Ranking minibinder variants against an oomycete phosphatase

The target was a protein-serine/threonine phosphatase from Oomycota, possibly a single domain of it.

Target sequence: MARDDDAEPAQILEHVFLGSRMHARDKELLQRHRITHILNVTPPKKMDPVAGVPNFFEKDKIFTYRRCPIFDNKAEDISGVLEGCIAFMDQAKFYVRRVMCILPSFISCR

Starting binder sequence: MRKKLSSQEKKLLKLFIGTLKAIAKAAGSSSGSSESEIKEVISKAIDRIGKRLGVPPEKVEEIKKKILDKL

Co-folded model of the target and the binder:
């Protein structure tokens, strides 16, 4: 069954959006929502080529990227990774910027 | 203009991050489970985290719906 509403990301907080690979690769969508910060919580593709989502526009230098892989981490390592996620989102809010958090493709496999 | 996170905004961010952890855990251990079963596990985790953090129940439900609709 196709998901009728997955064309648009979800706004979770005033400055935080939730999206998938489809949103991450759509530059016009990201700019329309005034996203400047992208928090990628997927593993690097060399670690998990199925679940990993690339930082598609990293070379363009129009977005600030942070990779904080929380899927496939050992339990003790997750606390440190989550603190990095929080710091990135807090920094973006401090400068009145918007963050898109990108989930792995296997969760959004439709 | 600069704006620090309020105490309430920090609670909501912690709820969101705890939810991401719950999603990762459910995805890693739920081979063969249906989408609705996975979403139910995540829904219960969001409720527990929100209650522990003192997030108002109506706000928990708002955030839960937004997250689950995107899974």
């Amino acid at each position: 069954m196709a998901r009728d509403d997955d064309a648009e990301p979800a706004q979770i907080l005033e400055h935080v959006f939730l999206g998938s690979r489809m949103h991450a690769r759509d530059k016009e969508l990201l700019q329309r929502h005034r996203i400047t910060h992208i928090l990628n919580v997927t593993p690097p593709k060399k670690m998990d080529p199925v679940a990993g989502v690339p930082n598609f526009f990293e070379k363009d230098k129009i977005f600030t990227y942070r990779r904080c892989p929380i899927f496939d981490n050992k339990a003790e390592d997750i606390s440190g990774v989550l603190e990095g996620c929080i710091a990135f989102m807090d920094q973006a809010k401090f400068y009145v910027r918007r963050v898109m958090c990108i989930l792995p493709s296997f969760i959004s496999c439709r | 203009m600069r704006k620090k996170l309020s105490s309430q905004e920090k609670k909501l961010l912690k709820l969101f991050i705890g939810t991401l952890k719950a999603i990762a855990k459910a995805a890693g251990s739920s081979s063969g489970s249906s989408e609705s079963e996975i979403k139910e596990v995540i829904s219960k985790a969001i409720d527990r985290i929100g209650k522990r953090l003192g997030v108002p129940p109506e706000k928990v439900e708002e955030i839960k719906k937004k997250i689950l609709d995107k899974l």

Every structure and binding effect described here was computed, and nothing was measured.

The first design combined the binder edits F16Y and D69V. F16, in helix 1, sat among the target's I12, V16, L18, M89 and C101, while D69, in helix 3, only grazed target D5. The result was a predicted loss, so the starting binder remained the incumbent. The variant could not be placed reliably. A tyrosine hydroxyl may have been unwelcome in such a nonpolar pocket, but the two edits could not be separated.

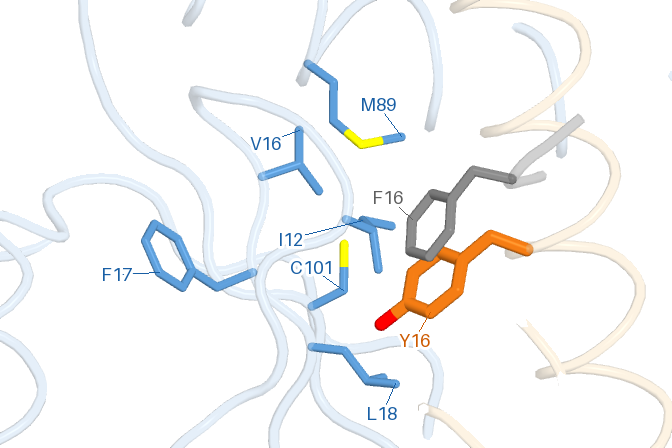
F16Y is shown with target I12, V16, L18, M89 and C101, the old side chain in gray, the new one in orange and target residues in blue. The close-ups each come from a single predicted structure, whose polar contacts are dashed; only those that persist from model to model count as bonds in the text.

K70F replaced a helix 3 lysine that hydrogen-bonded to the backbone of target D5 and E8 and lay against P9 and A10. It brought a predicted gain and became the incumbent. The new ring met the target's A10, L18, G19, L103 and S108. Covering this largely nonpolar patch was probably worth more than the hydrogen bonds of a flexible lysine.

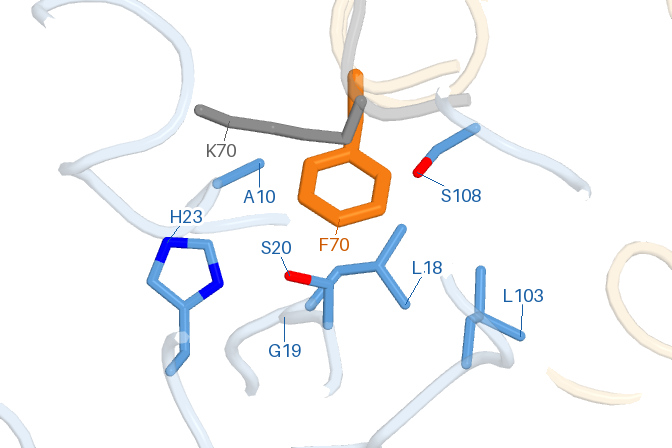
K70F is shown with target A10, L18, G19, L103 and S108.

L71Q altered the binder's C-terminal residue, which brushed target L103, I107 and S108. A predicted loss followed, and the leucine stayed. The glutamine formed hydrogen bonds along the target's P104 to S108 stretch, but the binder shifted, pulling its F16 off target I12 and V16 and its L12 off target L13. The new polar bonds apparently did not repay the lost packing.

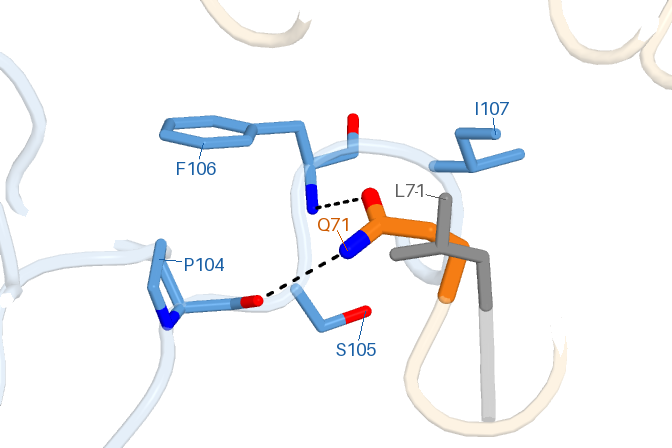
L71Q is shown with target P104, S105, F106 and I107, the old binder laid onto the new pose.

The next design paired L20F and K25Q in helix 1. L20 touched the target's I70 and C101, and K25 had no lasting partner. The pair was set aside as a predicted loss. F20 additionally reached target L18, V41 and L103, and Q25 stayed free, while binder I67 lost target I12. The ring may have crowded the interface, although removing the lysine's charge could also have mattered.

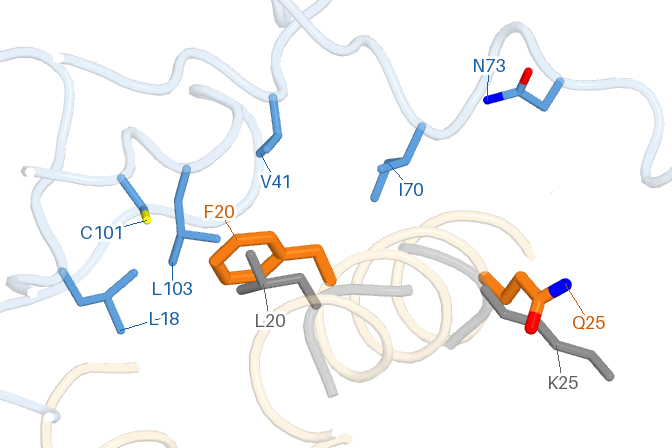
L20F and K25Q are shown with target L18, V41, I70, C101 and L103.

I67V shortened a helix 3 side chain resting on target I12. Predicted binding was essentially unchanged, and the incumbent stood. Valine still reached that residue, suggesting that isoleucine's extra carbon contributed little.

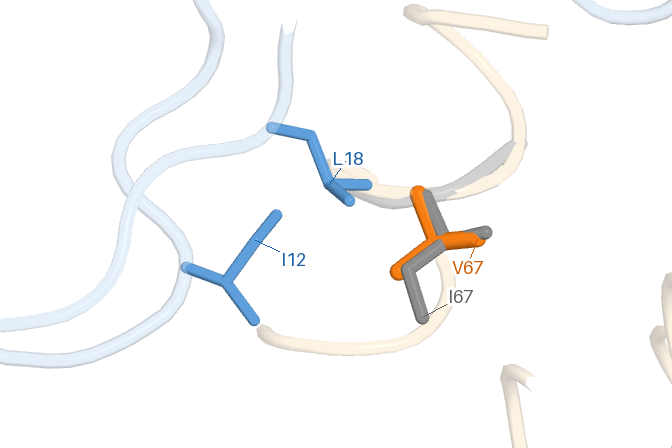
I67V is shown with target I12 and L18.

G28K and F70L came together. G28, in helix 1, had no regular contact, whereas F70 covered the target's A10, L18, G19, L103 and S108. The predicted loss was large, and both edits were dropped. K28 only skimmed target D72, and L70 retained just target L18 and G19. Leucine probably could not span the patch as the ring had, though replacing the glycine may have carried its own cost.

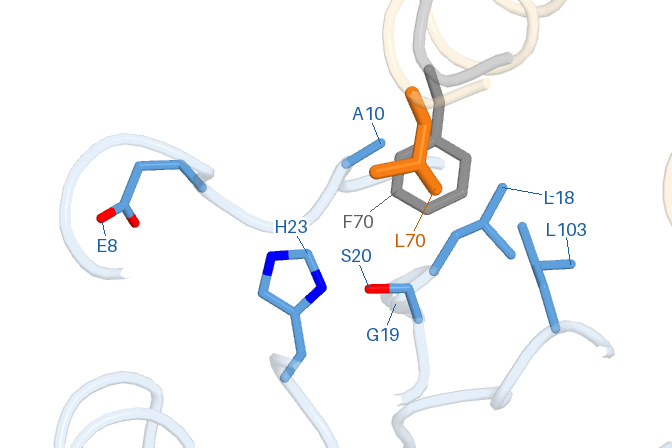
F70L is shown with target A10, L18, G19 and L103.

K66L exchanged a helix 3 lysine that leaned on target I12. This gave a predicted loss, so the lysine was kept. Leucine made only glancing contact with target Q11, and neither it nor binder I67 held target I12. Lysine's long, unbranched chain may have reached a surface that the branched leucine could not.

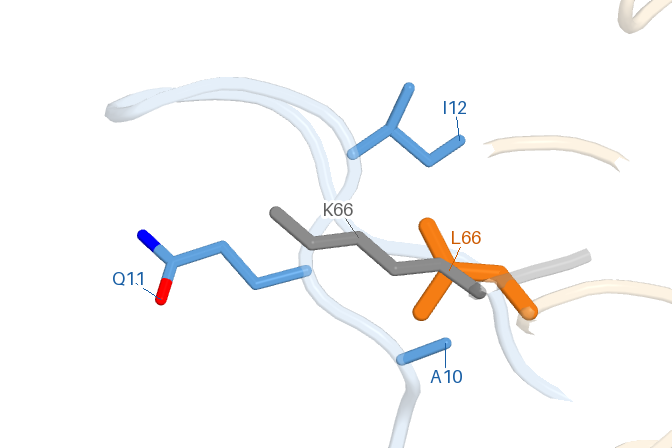
K66L is shown with target A10, Q11 and I12.

E35S removed a charge from helix 2, at a position with no consistent target contact. The prediction hardly moved, and the edit was not adopted. Serine found no partner either, as would be expected outside the interface.

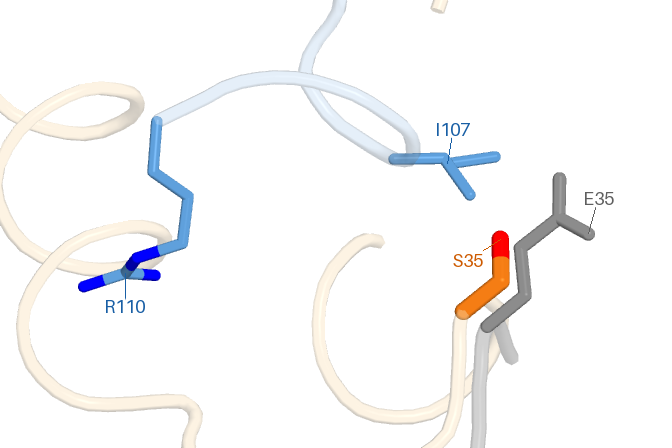
E35S is shown with target I107 and R110.

L20Y put tyrosine in place of the helix 1 leucine touching target I70 and C101. It produced a large predicted loss and was discarded. No dependable binding arrangement emerged. A bulky ring with a polar tip plausibly suited this nonpolar site poorly, and the earlier design containing L20F was also consistent with a limit on size.

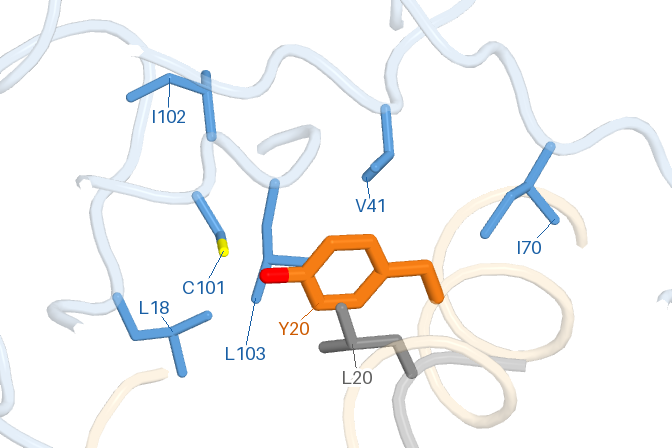
L20Y is shown with target L18, V41, I70, C101 and L103.

R2L changed an arginine in the binder's N-terminal loop that lay against target F94. The predicted effect was neutral, leaving the incumbent in place. Leucine scarcely reached that ring, so the arginine's contact probably mattered little.

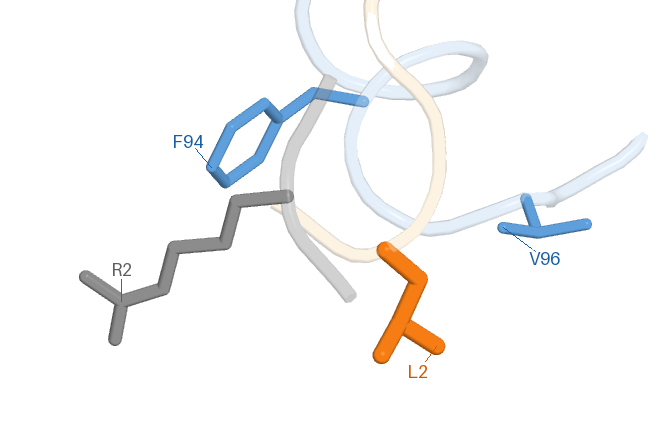
R2L is shown with target F94 and V96.

A24L enlarged a helix 1 residue facing the target's I70 and F71. Neither a gain nor a loss was predicted, and alanine stayed. Leucine kept those partners and added target V41 and P104. There seemed to be room here, but the contacts did not explain why filling it earned nothing.

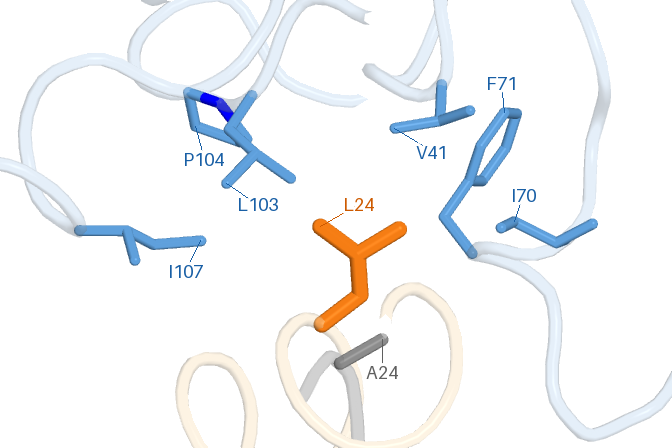
A24L is shown with target V41, I70, F71 and P104.

I23R introduced a charge where a helix 1 isoleucine met target I107. A large predicted loss ruled it out. The complex could not be modelled with confidence, so the reason was a matter of inference: arginine's charged end would be costly to shield from water against a hydrophobic surface.

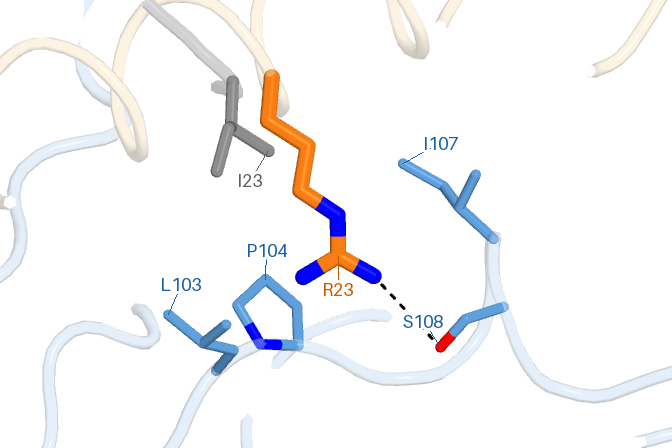
I23R is shown with target L103, P104, I107 and S108.

Another design joined K3R with K66E. K3, in the N-terminal loop, lightly touched target F94, and K66 rested on target I12. Together they caused a large predicted loss, and neither was retained. There was no trustworthy pose to inspect. Since K66L had also fared poorly, the charge reversal was the likelier cause, but K3R was never tried alone.

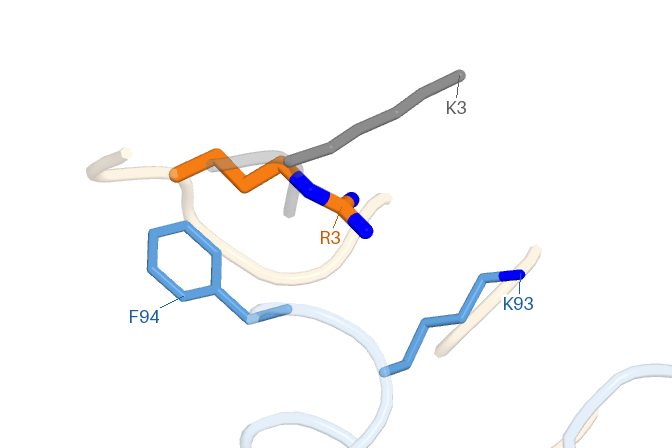
K3R is shown with target K93 and F94, the variant laid onto the earlier design's pose.

M1Q and L12E were then combined. The binder's first residue grazed target F94, and L12, in helix 1, contacted target L13. With a predicted gain, this design became the incumbent, adding both edits to K70F. Q1 had no stable partner, while E12 still lay against target L13. Glutamate may have kept that contact through its carbon stem while turning its charge toward water, but the contacts did not explain the gain or assign it to either edit.

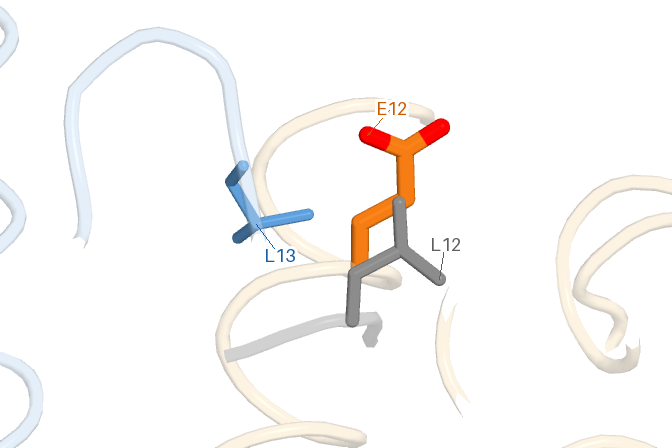
L12E is shown with target L13.

F16Q and A27M both fell in helix 1. F16 occupied the pocket of target I12, V16, L18, M89 and C101, and A27 just reached target F106 and I107. The outcome was a large predicted loss, so the incumbent held. The variant had no reliable placement. Trading a buried ring for a polar amide was the likely problem, though methionine's bulk could have contributed.

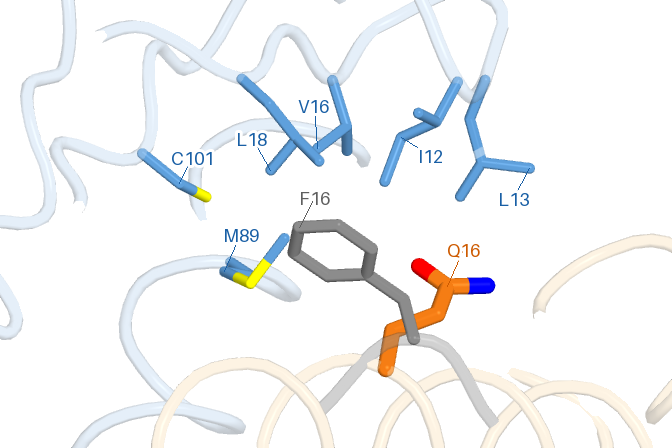
F16Q is shown with target I12, V16, L18, M89 and C101.

I17A was tried alongside I67V. I17, in helix 1, touched the target's L82, C85, I86 and M89, and I67 now touched target I12 and L18. The pair yielded a predicted gain, and both edits were carried forward. A17 kept only target I86 and V67 only target I12, but binder I63 also reached I12, and binder K66 hydrogen-bonded to the backbone of target Q11. Less bulk may have let the helices settle more closely. The earlier neutral result for I67V pointed toward I17A or the combination.

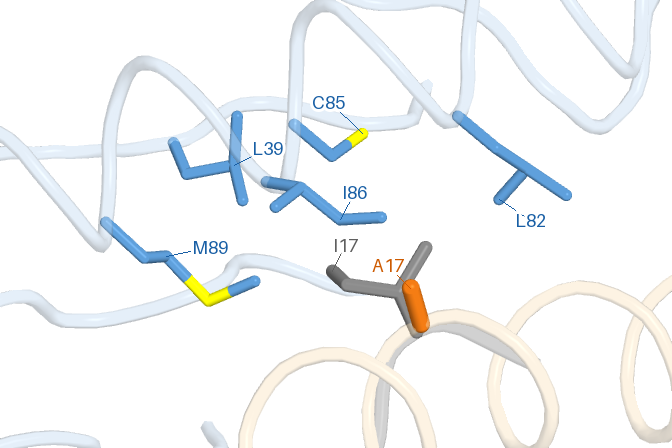
I17A is shown with target L82, C85, I86 and M89.

A24S and D69S introduced two serines. A24 sat against target I70 and F71, and D69 shared a backbone hydrogen bond with target R110. Predicted binding stayed level, and neither edit was kept. S24 held target F71 and hydrogen-bonded to the backbone of I70, whereas S69 had no persistent contact and binder F70 lost target H23. These changes may have cancelled out, or each may have been minor.

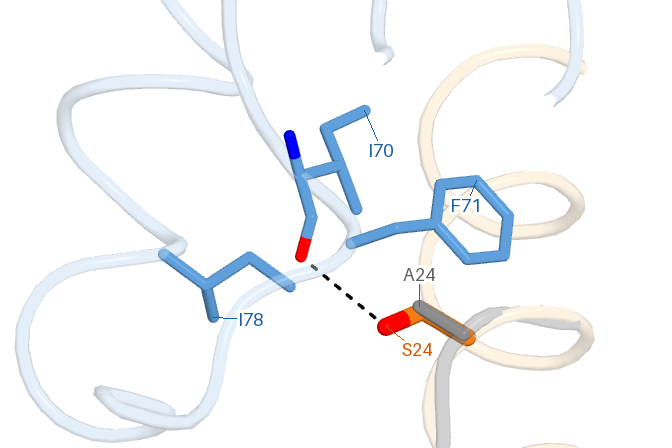
A24S is shown with target I70, F71 and I78.

The best design overall carried M1Q, L12E, I17A, I67V and K70F. It showed a large predicted gain over the start, with a confidently modelled interface.

Final binder sequence: QRKKLSSQEKKELKLFAGTLKAIAKAAGSSSGSSESEIKEVISKAIDRIGKRLGVPPEKVEEIKKKVLDFL

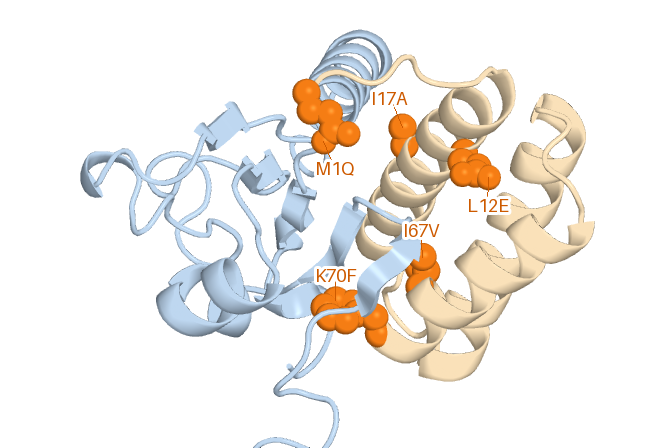
The final complex is shown with the target in pale blue, the binder in pale orange and the side chains that differ from the start as orange spheres.

For this target, the predictions favored a hydrophobic face of well-fitted side chains across binder helices 1 and 3. The clearest preference was for phenylalanine at position 70, over target A10, L18, G19 and L103. In helix 1 they favored leucine at 20 against target I70 and C101, and a nonpolar residue at 23 near target F71 and I107. Paired edits also supported phenylalanine at 16, in the pocket around target L18 and M89, and a small residue at 17. Beside target I12, lysine was preferred at 66, while valine sufficed at 67.

Binder positions 2, 24 and 35 tolerated the edits tried, and 12 accepted glutamate. The predictions argued against polar or charged groups at 16, 20 and 23, aromatic bulk at 20, replacing K66, and glutamine at 71, whose new hydrogen bonds came with a shift away from the central hydrophobic contacts.